# Mutational analysis of a minibinder against a Caldithrix DsbA family protein

The target was a DsbA family protein from Caldithrix sp.

Target sequence: MKKELIYIGDPMCSWCWGFSPVWQEIRKQFQDHLAFSVMVGGLRSGISEVLNEELKQYIRGHWTEVNQMTGQPFSFDFFNRDNFIYNTEPACRAIVTIRNLKPNLVFSYFESLHYSFYVENHDITTTAVLSSNGEKIGVANETFQPMFNSQKIIDETSSDFETVKKMGVFGFPSLVLKEGEKIIPVSRGYQTLDALSSRLKELLAPV

Starting binder sequence: SEWRGIARRAEEILERLPDVSELSREFLEFLLKHAESPEEARELLRSLEGAEDFEDFNDRAYEFADRNPHFRLAFL

Here is the predicted structure of the unmutated complex.
Amino acid sequence: MKKELIYIGDPMCSWCWGFSPVWQEIRKQFQDHLAFSVMVGGLRSGISEVLNEELKQYIRGHWTEVNQMTGQPFSFDFFNRDNFIYNTEPACRAIVTIRNLKPNLVFSYFESLHYSFYVENHDITTTAVLSSNGEKIGVANETFQPMFNSQKIIDETSSDFETVKKMGVFGFPSLVLKEGEKIIPVSRGYQTLDALSSRLKELLAPV
Amino acid sequence: SEWRGIARRAEEILERLPDVSELSREFLEFLLKHAESPEEARELLRSLEGAEDFEDFNDRAYEFADRNPHFRLAFL
Repeated sequence: MKKELIYIGDPMCSWCWGFSPVWQEIRKQFQDHLAFSVMVGGLRSGISEVLNEELKQYIRGHWTEVNQMTGQPFSFDFFNRDNFIYNTEPACRAIVTIRNLKPNLVFSYFESLHYSFYVENHDITTTAVLSSNGEKIGVANETFQPMFNSQKIIDETSSDFETVKKMGVFGFPSLVLKEGEKIIPVSRGYQTLDALSSRLKELLAPV
Repeated sequence: SEWRGIARRAEEILERLPDVSELSREFLEFLLKHAESPEEARELLRSLEGAEDFEDFNDRAYEFADRNPHFRLAFL
């Protein structure tokens, strides 16, 4: 049986966006050796306060760092938004929605949300934008929105947050390898393709 | 240094826990690395000292990080 590599992240985590090309390549390289799954971490769930100018300046510097380190593009026009509430729960819940509806497309959807938010400067905290991204991968609005708004999916999203917390996974992106009941950390935070490939080859080597 | 003493105390806390996971060790290492001062690191360790198992430890570590928002800002 294939071991399971669990990606733990958040669509509104800048390092998750920065890591996206490495994660895509890892999935290609190890697709014959690993099963892949996603859990959402809830980087900023339950927030209702508008993003102030001090926090915008901090985040802007941070996005600049991620761009410089990874080469991933960012639209800095985001920081011209007024009245933005940086609440990551809706986008996380959208990932859980797609995980239930089209599990084989969940990572493509995750990528679509990253691009929509960081590059296209779309507000992925809104149901309309999340549903529109679902249509790009073949999930009709009339299928997406009832599931997204269901108590089942709301609870499942909260359950992901709680499980990630109980594992001790705090920073994103994180990768853990699941072997039966064992959880083995693979990486925390951004890793290069070479470092991560080497780590995985060691963990998958016969004893 | 103060950080060496902090590291020793952190290890003592982890060694006392039954079935401590590698993830719990890495979580504590992350928090200590990003602590803004030795004083903040010592407060973190104080909050963890009563933990009964790795789940309680992780819950306490999360609560500490939630009260000190700078730990999460690095990921936005």

All structures and changes in binding described here were predicted by computation, and none was checked experimentally.

## 1. Arginine 72 to methionine

Mutating binder arginine 72 to methionine left predicted binding about the same. In helix 5, Arg72 had packed against target Phe170, whereas methionine only grazed that ring and target Leu43. Neither the positive charge nor that packing appeared essential, and the starting design remained the template, the basis for further mutation.

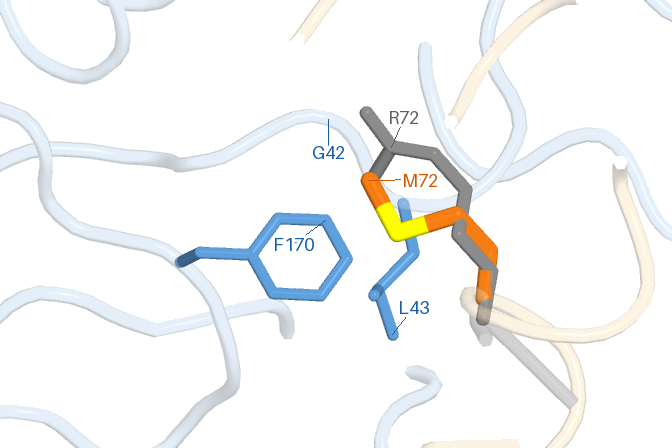
Arginine 72 to methionine near target Leu43 and Phe170, with the old side chain gray, the new one orange and target residues blue. Each close-up shows one of several predicted models, with close polar atoms joined by dashes; the discussion ignores those that don't recur across predictions.

## 2. Arginine 72 to lysine

The arginine 72 to lysine variant was level with the template by the score. Lysine preserved both the charge and the contact with target Phe170, as might be expected of another long, flexible side chain. It was not retained.

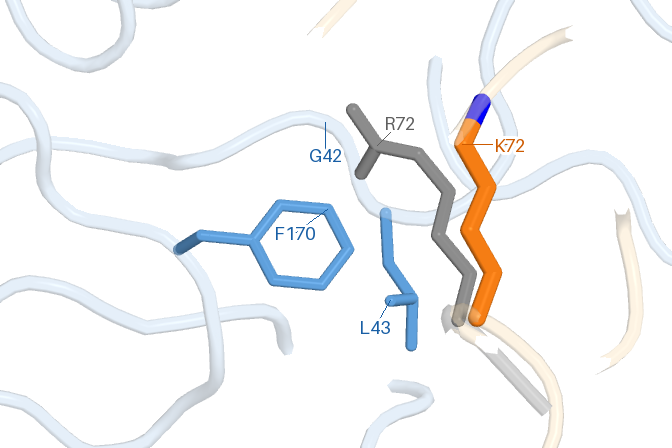
Arginine 72 to lysine beside target Leu43 and Phe170.

## 3. Phenylalanine 30 to methionine and leucine 76 to phenylalanine

Together, phenylalanine 30 to methionine and leucine 76 to phenylalanine were predicted to diminish binding, and the variant could not be placed reliably on the target. In the template, Phe30 in helix 2 rested on target Phe170, while the terminal Leu76 nestled among target Leu43, Arg44, Ile59 and Tyr86. Either losing the first ring or crowding the second site could have been responsible.

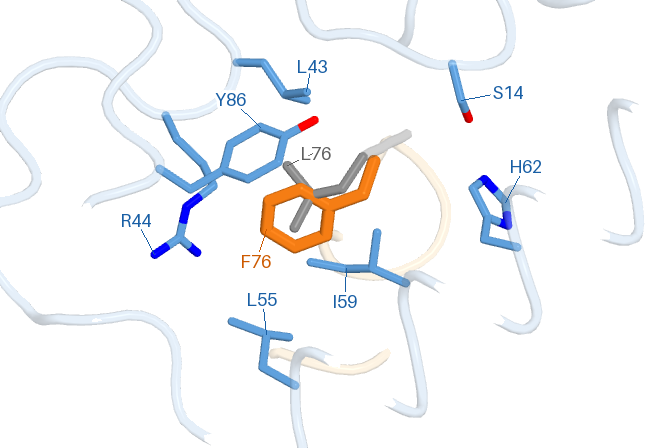
Leucine 76 to phenylalanine among target Leu43, Arg44, Ile59 and Tyr86.

## 4. Phenylalanine 30 to lysine and phenylalanine 54 to methionine

A variant combining phenylalanine 30 to lysine with phenylalanine 54 to methionine was inferior by the score. Its binding position was also uncertain. Lysine put a charge where Phe30 had met target Phe170, while Phe54 in helix 4 had only brushed target Lys166. Both rejected pairs removed Phe30, which suggested that its ring mattered, although neither isolated it.

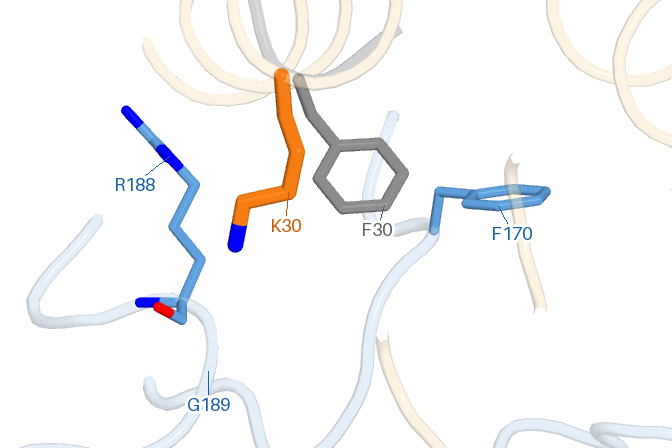
Phenylalanine 30 to lysine near target Phe170 and Arg188, with the variant laid onto the template's pose.

## 5. Glutamate 22 to tyrosine

Changing glutamate 22 to tyrosine had no clear effect on predicted binding. Both side chains lay against target Pro185 from helix 2. Aromatic rings often stack well on proline, but this one added no new partner, and the template was kept.

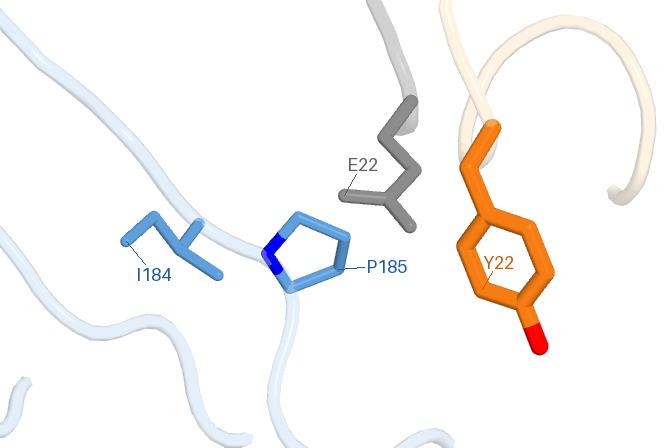
Glutamate 22 to tyrosine beside target Ile184 and Pro185.

## 6. Tyrosine 62 to isoleucine and alanine 74 to leucine

Tyrosine 62 to isoleucine, paired with alanine 74 to leucine, scored about the same as the template. Tyr62 in helix 4 had packed against target Lys165, Val169 and Phe170 and hydrogen-bonded to the Val169 backbone. Isoleucine, shorter and lacking a hydroxyl, reached only Lys165. Binder residue 74 kept its backbone hydrogen bond to target His62. The pair was not adopted.

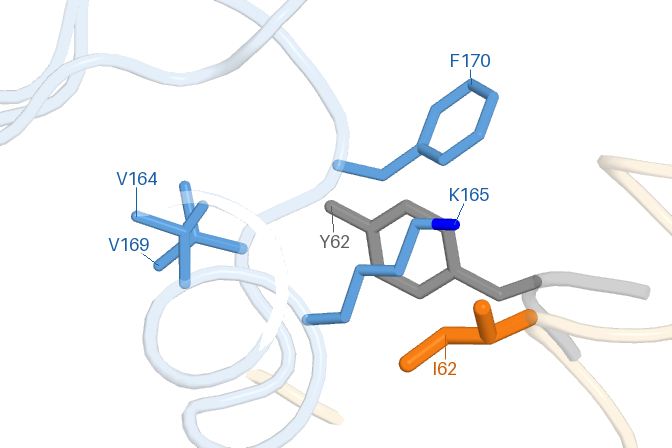
Tyrosine 62 to isoleucine near target Lys165, Val169 and Phe170.

## 7. Alanine 74 to leucine

On its own, alanine 74 to leucine was predicted to boost binding, and this variant became the template. The helix 5 residue still bonded to target His62 through its backbone, and binder Leu76 gained a backbone hydrogen bond to target Ser14. Leucine itself made no new steady contact, so the cause was unclear. The result implied that Ile62 had cancelled this benefit in variant 6.

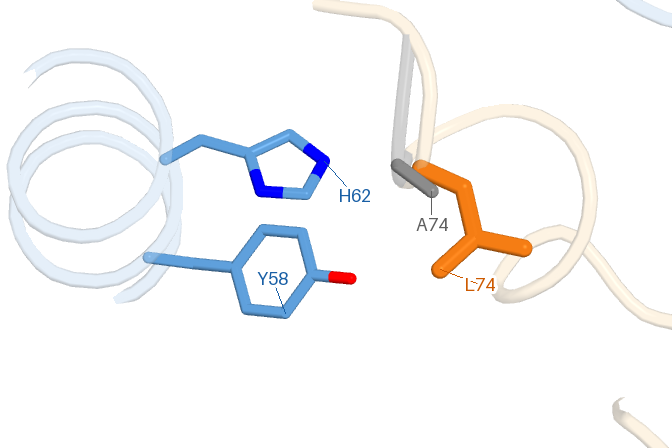
Alanine 74 to leucine beside target Tyr58 and His62.

## 8. Phenylalanine 75 to methionine

Replacing phenylalanine 75 with methionine gave an inferior variant by the score, with no dependable model of the complex. Phe75 in helix 5 had packed against target Leu43, Phe170, Gly171 and Phe172 and formed a backbone-to-backbone hydrogen bond with target Ser14. A flexible hydrophobic chain apparently could not stand in for the flat, rigid ring.

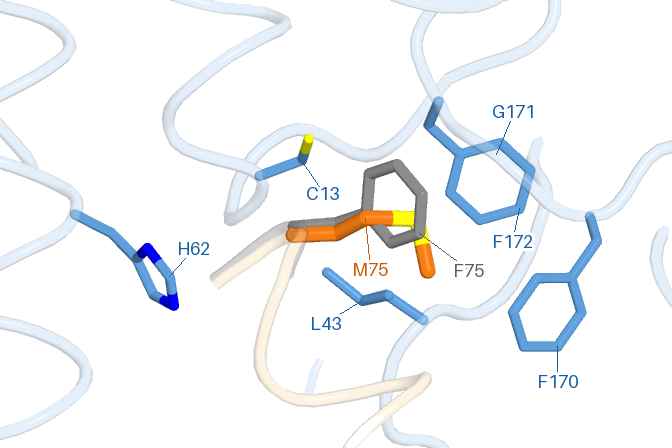
Phenylalanine 75 to methionine among target Leu43, Phe170, Gly171 and Phe172.

## 9. Phenylalanine 75 to tryptophan

The mutation of phenylalanine 75 to tryptophan was predicted to diminish binding. Tryptophan kept the bond to target Ser14 and most of the packing, but lost target Phe172, and binder Leu23 parted from target Met167. The larger ring system probably fitted the site less closely, and Phe75 was kept.

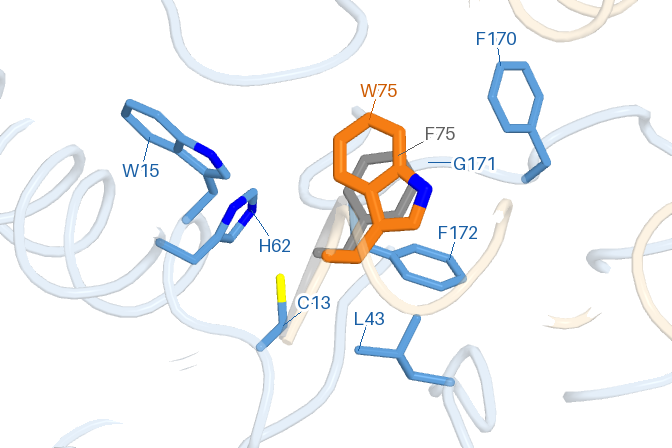
Phenylalanine 75 to tryptophan among target Trp15, Leu43, Phe170 and Phe172.

## 10. Histidine 70 to methionine

With histidine 70 changed to methionine, the variant was inferior to the template by the score. His70 in helix 5 had only skimmed target Tyr58, whereas methionine packed against target Leu55. Among other shifts, binder Leu23, Phe27 and Ala65 lost contact with target Met167, Gly168 and Phe170, respectively. The new hydrophobic contact may have come at the expense of the wider fit.

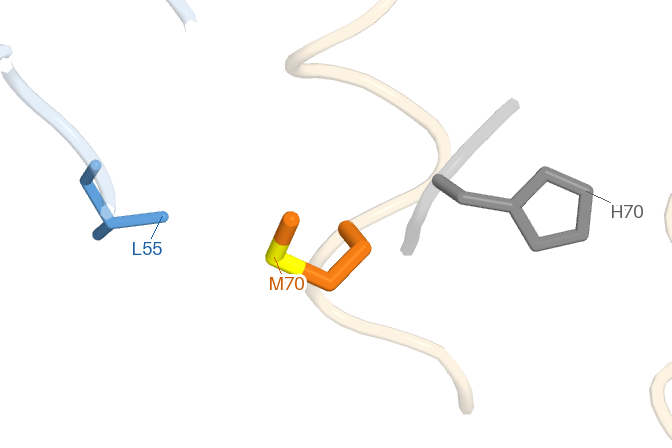
Histidine 70 to methionine beside target Leu55.

## 11. Phenylalanine 75 to histidine

Phenylalanine 75 to histidine was predicted to diminish binding. The smaller, more polar ring retained the backbone bond to target Ser14 and contact with target Leu43 and Gly171, but lost both Phe170 and Phe172. Taken with the methionine and tryptophan variants, this suggested a site selective for size and shape as well as hydrophobicity.

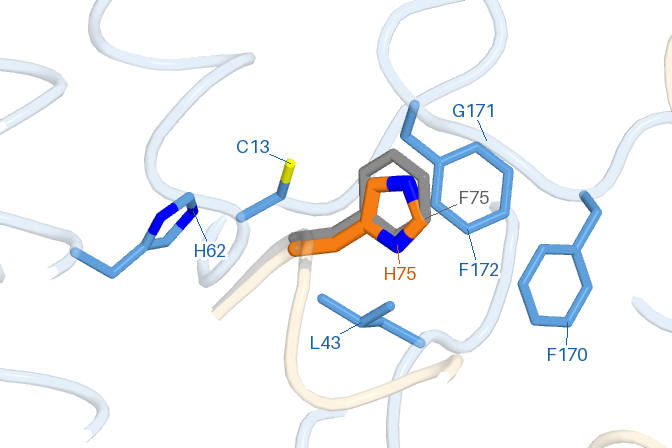
Phenylalanine 75 to histidine among target Leu43, Phe170, Gly171 and Phe172.

## 12. Glutamate 26 to serine

The score did not separate the glutamate 26 to serine variant from the template. Glu26 in helix 2 had touched target Pro185 and formed a salt bridge with target Arg188. Serine instead hydrogen-bonded to Arg188 and packed against it. A small neutral group thus seemed an adequate substitute for the charge pair, but it was not carried forward.

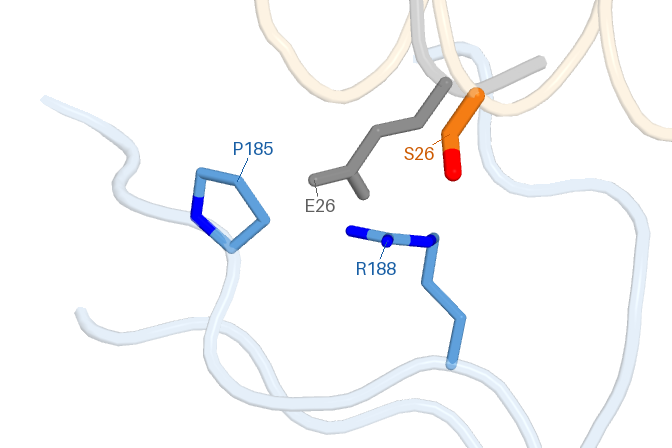
Glutamate 26 to serine near target Pro185 and Arg188.

## 13. Leucine 73 to serine

Predicted binding was essentially unchanged when leucine 73 was mutated to serine. Leu73 in helix 5 had packed against target Leu55 and Tyr58, with a backbone hydrogen bond to target His62. Serine kept only the Tyr58 contact, suggesting that a large hydrophobic side chain was dispensable here. The template stayed as it was.

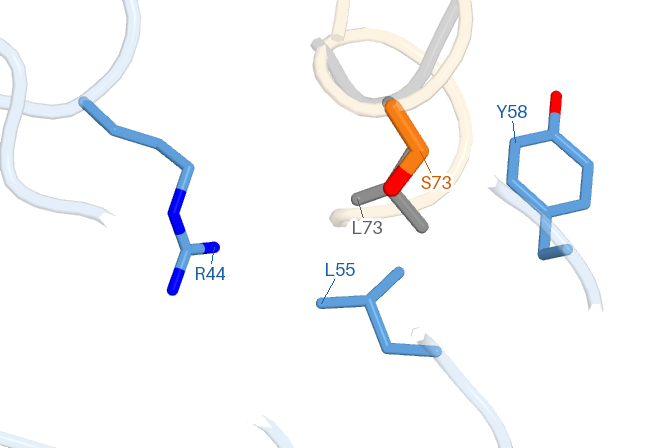
Leucine 73 to serine near target Arg44, Leu55 and Tyr58.

## 14. Tyrosine 62 to histidine

Mutation of tyrosine 62 to histidine proved inferior by the score. Histidine still hydrogen-bonded to the backbone of target Val169 but no longer packed against that residue, and binder Ala65 and Phe71 lost contact with target Phe170. Binder Asp66 gained a salt bridge with target Lys165, which evidently did not compensate. As with isoleucine, the smaller side chain probably supported this target loop less well.

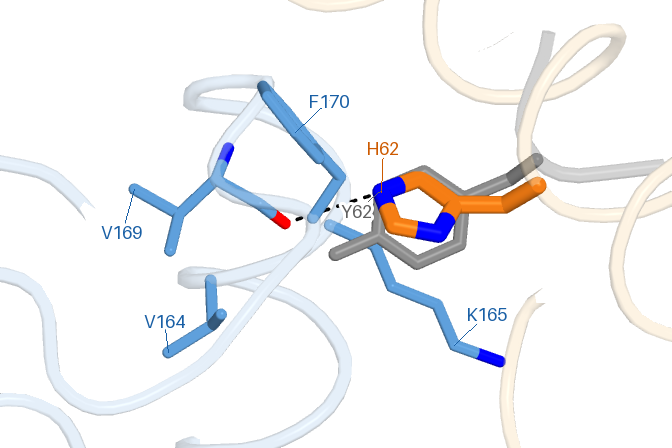
Tyrosine 62 to histidine near target Lys165, Val169 and Phe170.

## 15. Alanine 61 to glutamine and leucine 73 to glutamate

The combination of alanine 61 to glutamine and leucine 73 to glutamate was predicted to boost binding greatly, and it became the template. Residue 61 in helix 4 made no persistent target contact in either form. Glu73 preserved leucine's contacts with target Leu55, Tyr58 and His62, presumably packing through the nonpolar part of its side chain. Elsewhere, binder Asn58 moved its hydrogen bond from the backbone of target Lys166 to that of Lys165, and binder Leu23 gained contact with target Gly168 as Phe27 and Asn58 lost it. These small shifts did not explain so large a gain, and neither mutation could be credited alone.

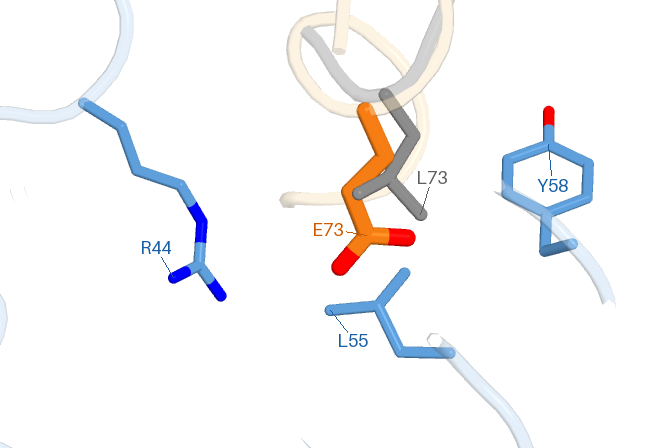
Leucine 73 to glutamate near target Arg44, Leu55 and Tyr58.

## 16. Phenylalanine 27 to glycine

Converting phenylalanine 27 to glycine was predicted to diminish binding. Phe27 in helix 2 had packed against target Phe170, which glycine scarcely reached, and binder Phe71 also lost its hold on that ring. Removing the side chain probably opened a gap in the aromatic cluster, and glycine may have loosened the helix. Phe27 was kept.

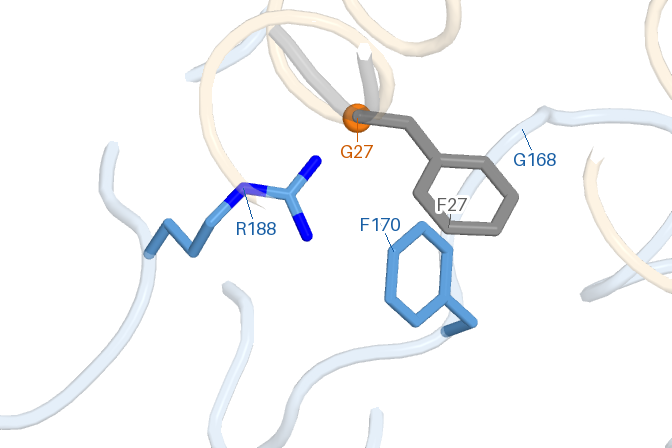
Phenylalanine 27 to glycine near target Gly168, Phe170 and Arg188.

## 17. Glutamate 26 to aspartate

The glutamate 26 to aspartate variant was superior by the score and was adopted. Glu26 had packed against target Arg188 and formed a salt bridge with it, whereas the shorter Asp26 made only a hydrogen bond to Arg188 through its own backbone. The contacts did not account for the gain, but, like the serine variant, it suggested that the salt bridge was unnecessary.

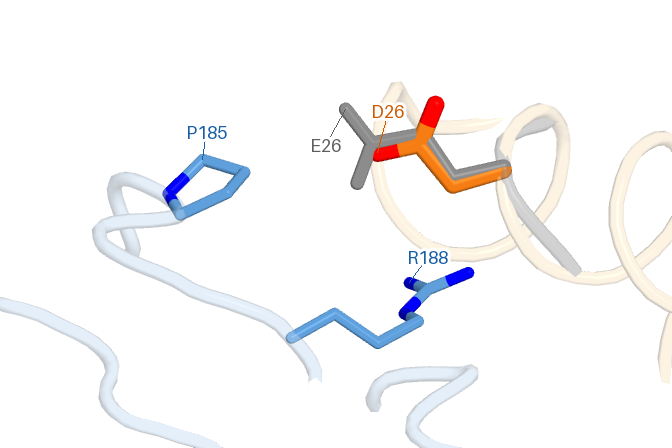
Glutamate 26 to aspartate near target Pro185 and Arg188.

## Final design and target preferences

The best design carried glutamate 26 to aspartate, alanine 61 to glutamine, leucine 73 to glutamate and alanine 74 to leucine. It was far superior to the starting design by the score, and its interface was predicted with confidence.

Final binder sequence: SEWRGIARRAEEILERLPDVSELSRDFLEFLLKHAESPEEARELLRSLEGAEDFEDFNDRQYEFADRNPHFRELFL

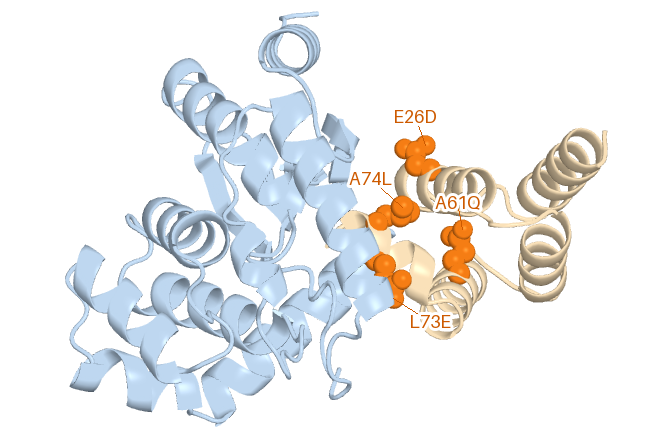
The final complex, with the target pale blue, the binder pale orange and the side chains that differ from the start shown as orange spheres.

The predictions favored a largely aromatic cluster around target Phe170, formed by binder Phe27, Phe30, Tyr62, Ala65 and Phe71, with Arg72 as a more tolerant member. Tyrosine suited position 62, where it combined packing with a hydrogen bond to the target Val169 backbone. Beside this cluster, the hydrophobic Leu23 covered target Met167, Val169, Val176 and Pro185, although it was never varied.

At the binder's C-terminus, the predictions favored phenylalanine at 75, against target Leu43 and Gly171, and leucine at 74. Binder residues 74 to 76 made backbone hydrogen bonds to target His62, Ser14, Trp63 and Tyr86, and Leu76 packed against target Leu43, Arg44, Ile59 and Tyr86. Aspartate was preferred at 26, as was glutamine at 61 together with glutamate at 73, while position 22 accepted either glutamate or tyrosine.

The changes to avoid, by these predictions, were replacing Phe75, shrinking Phe27 or Tyr62, placing methionine at 70 and, less certainly, altering Phe30 or Leu76.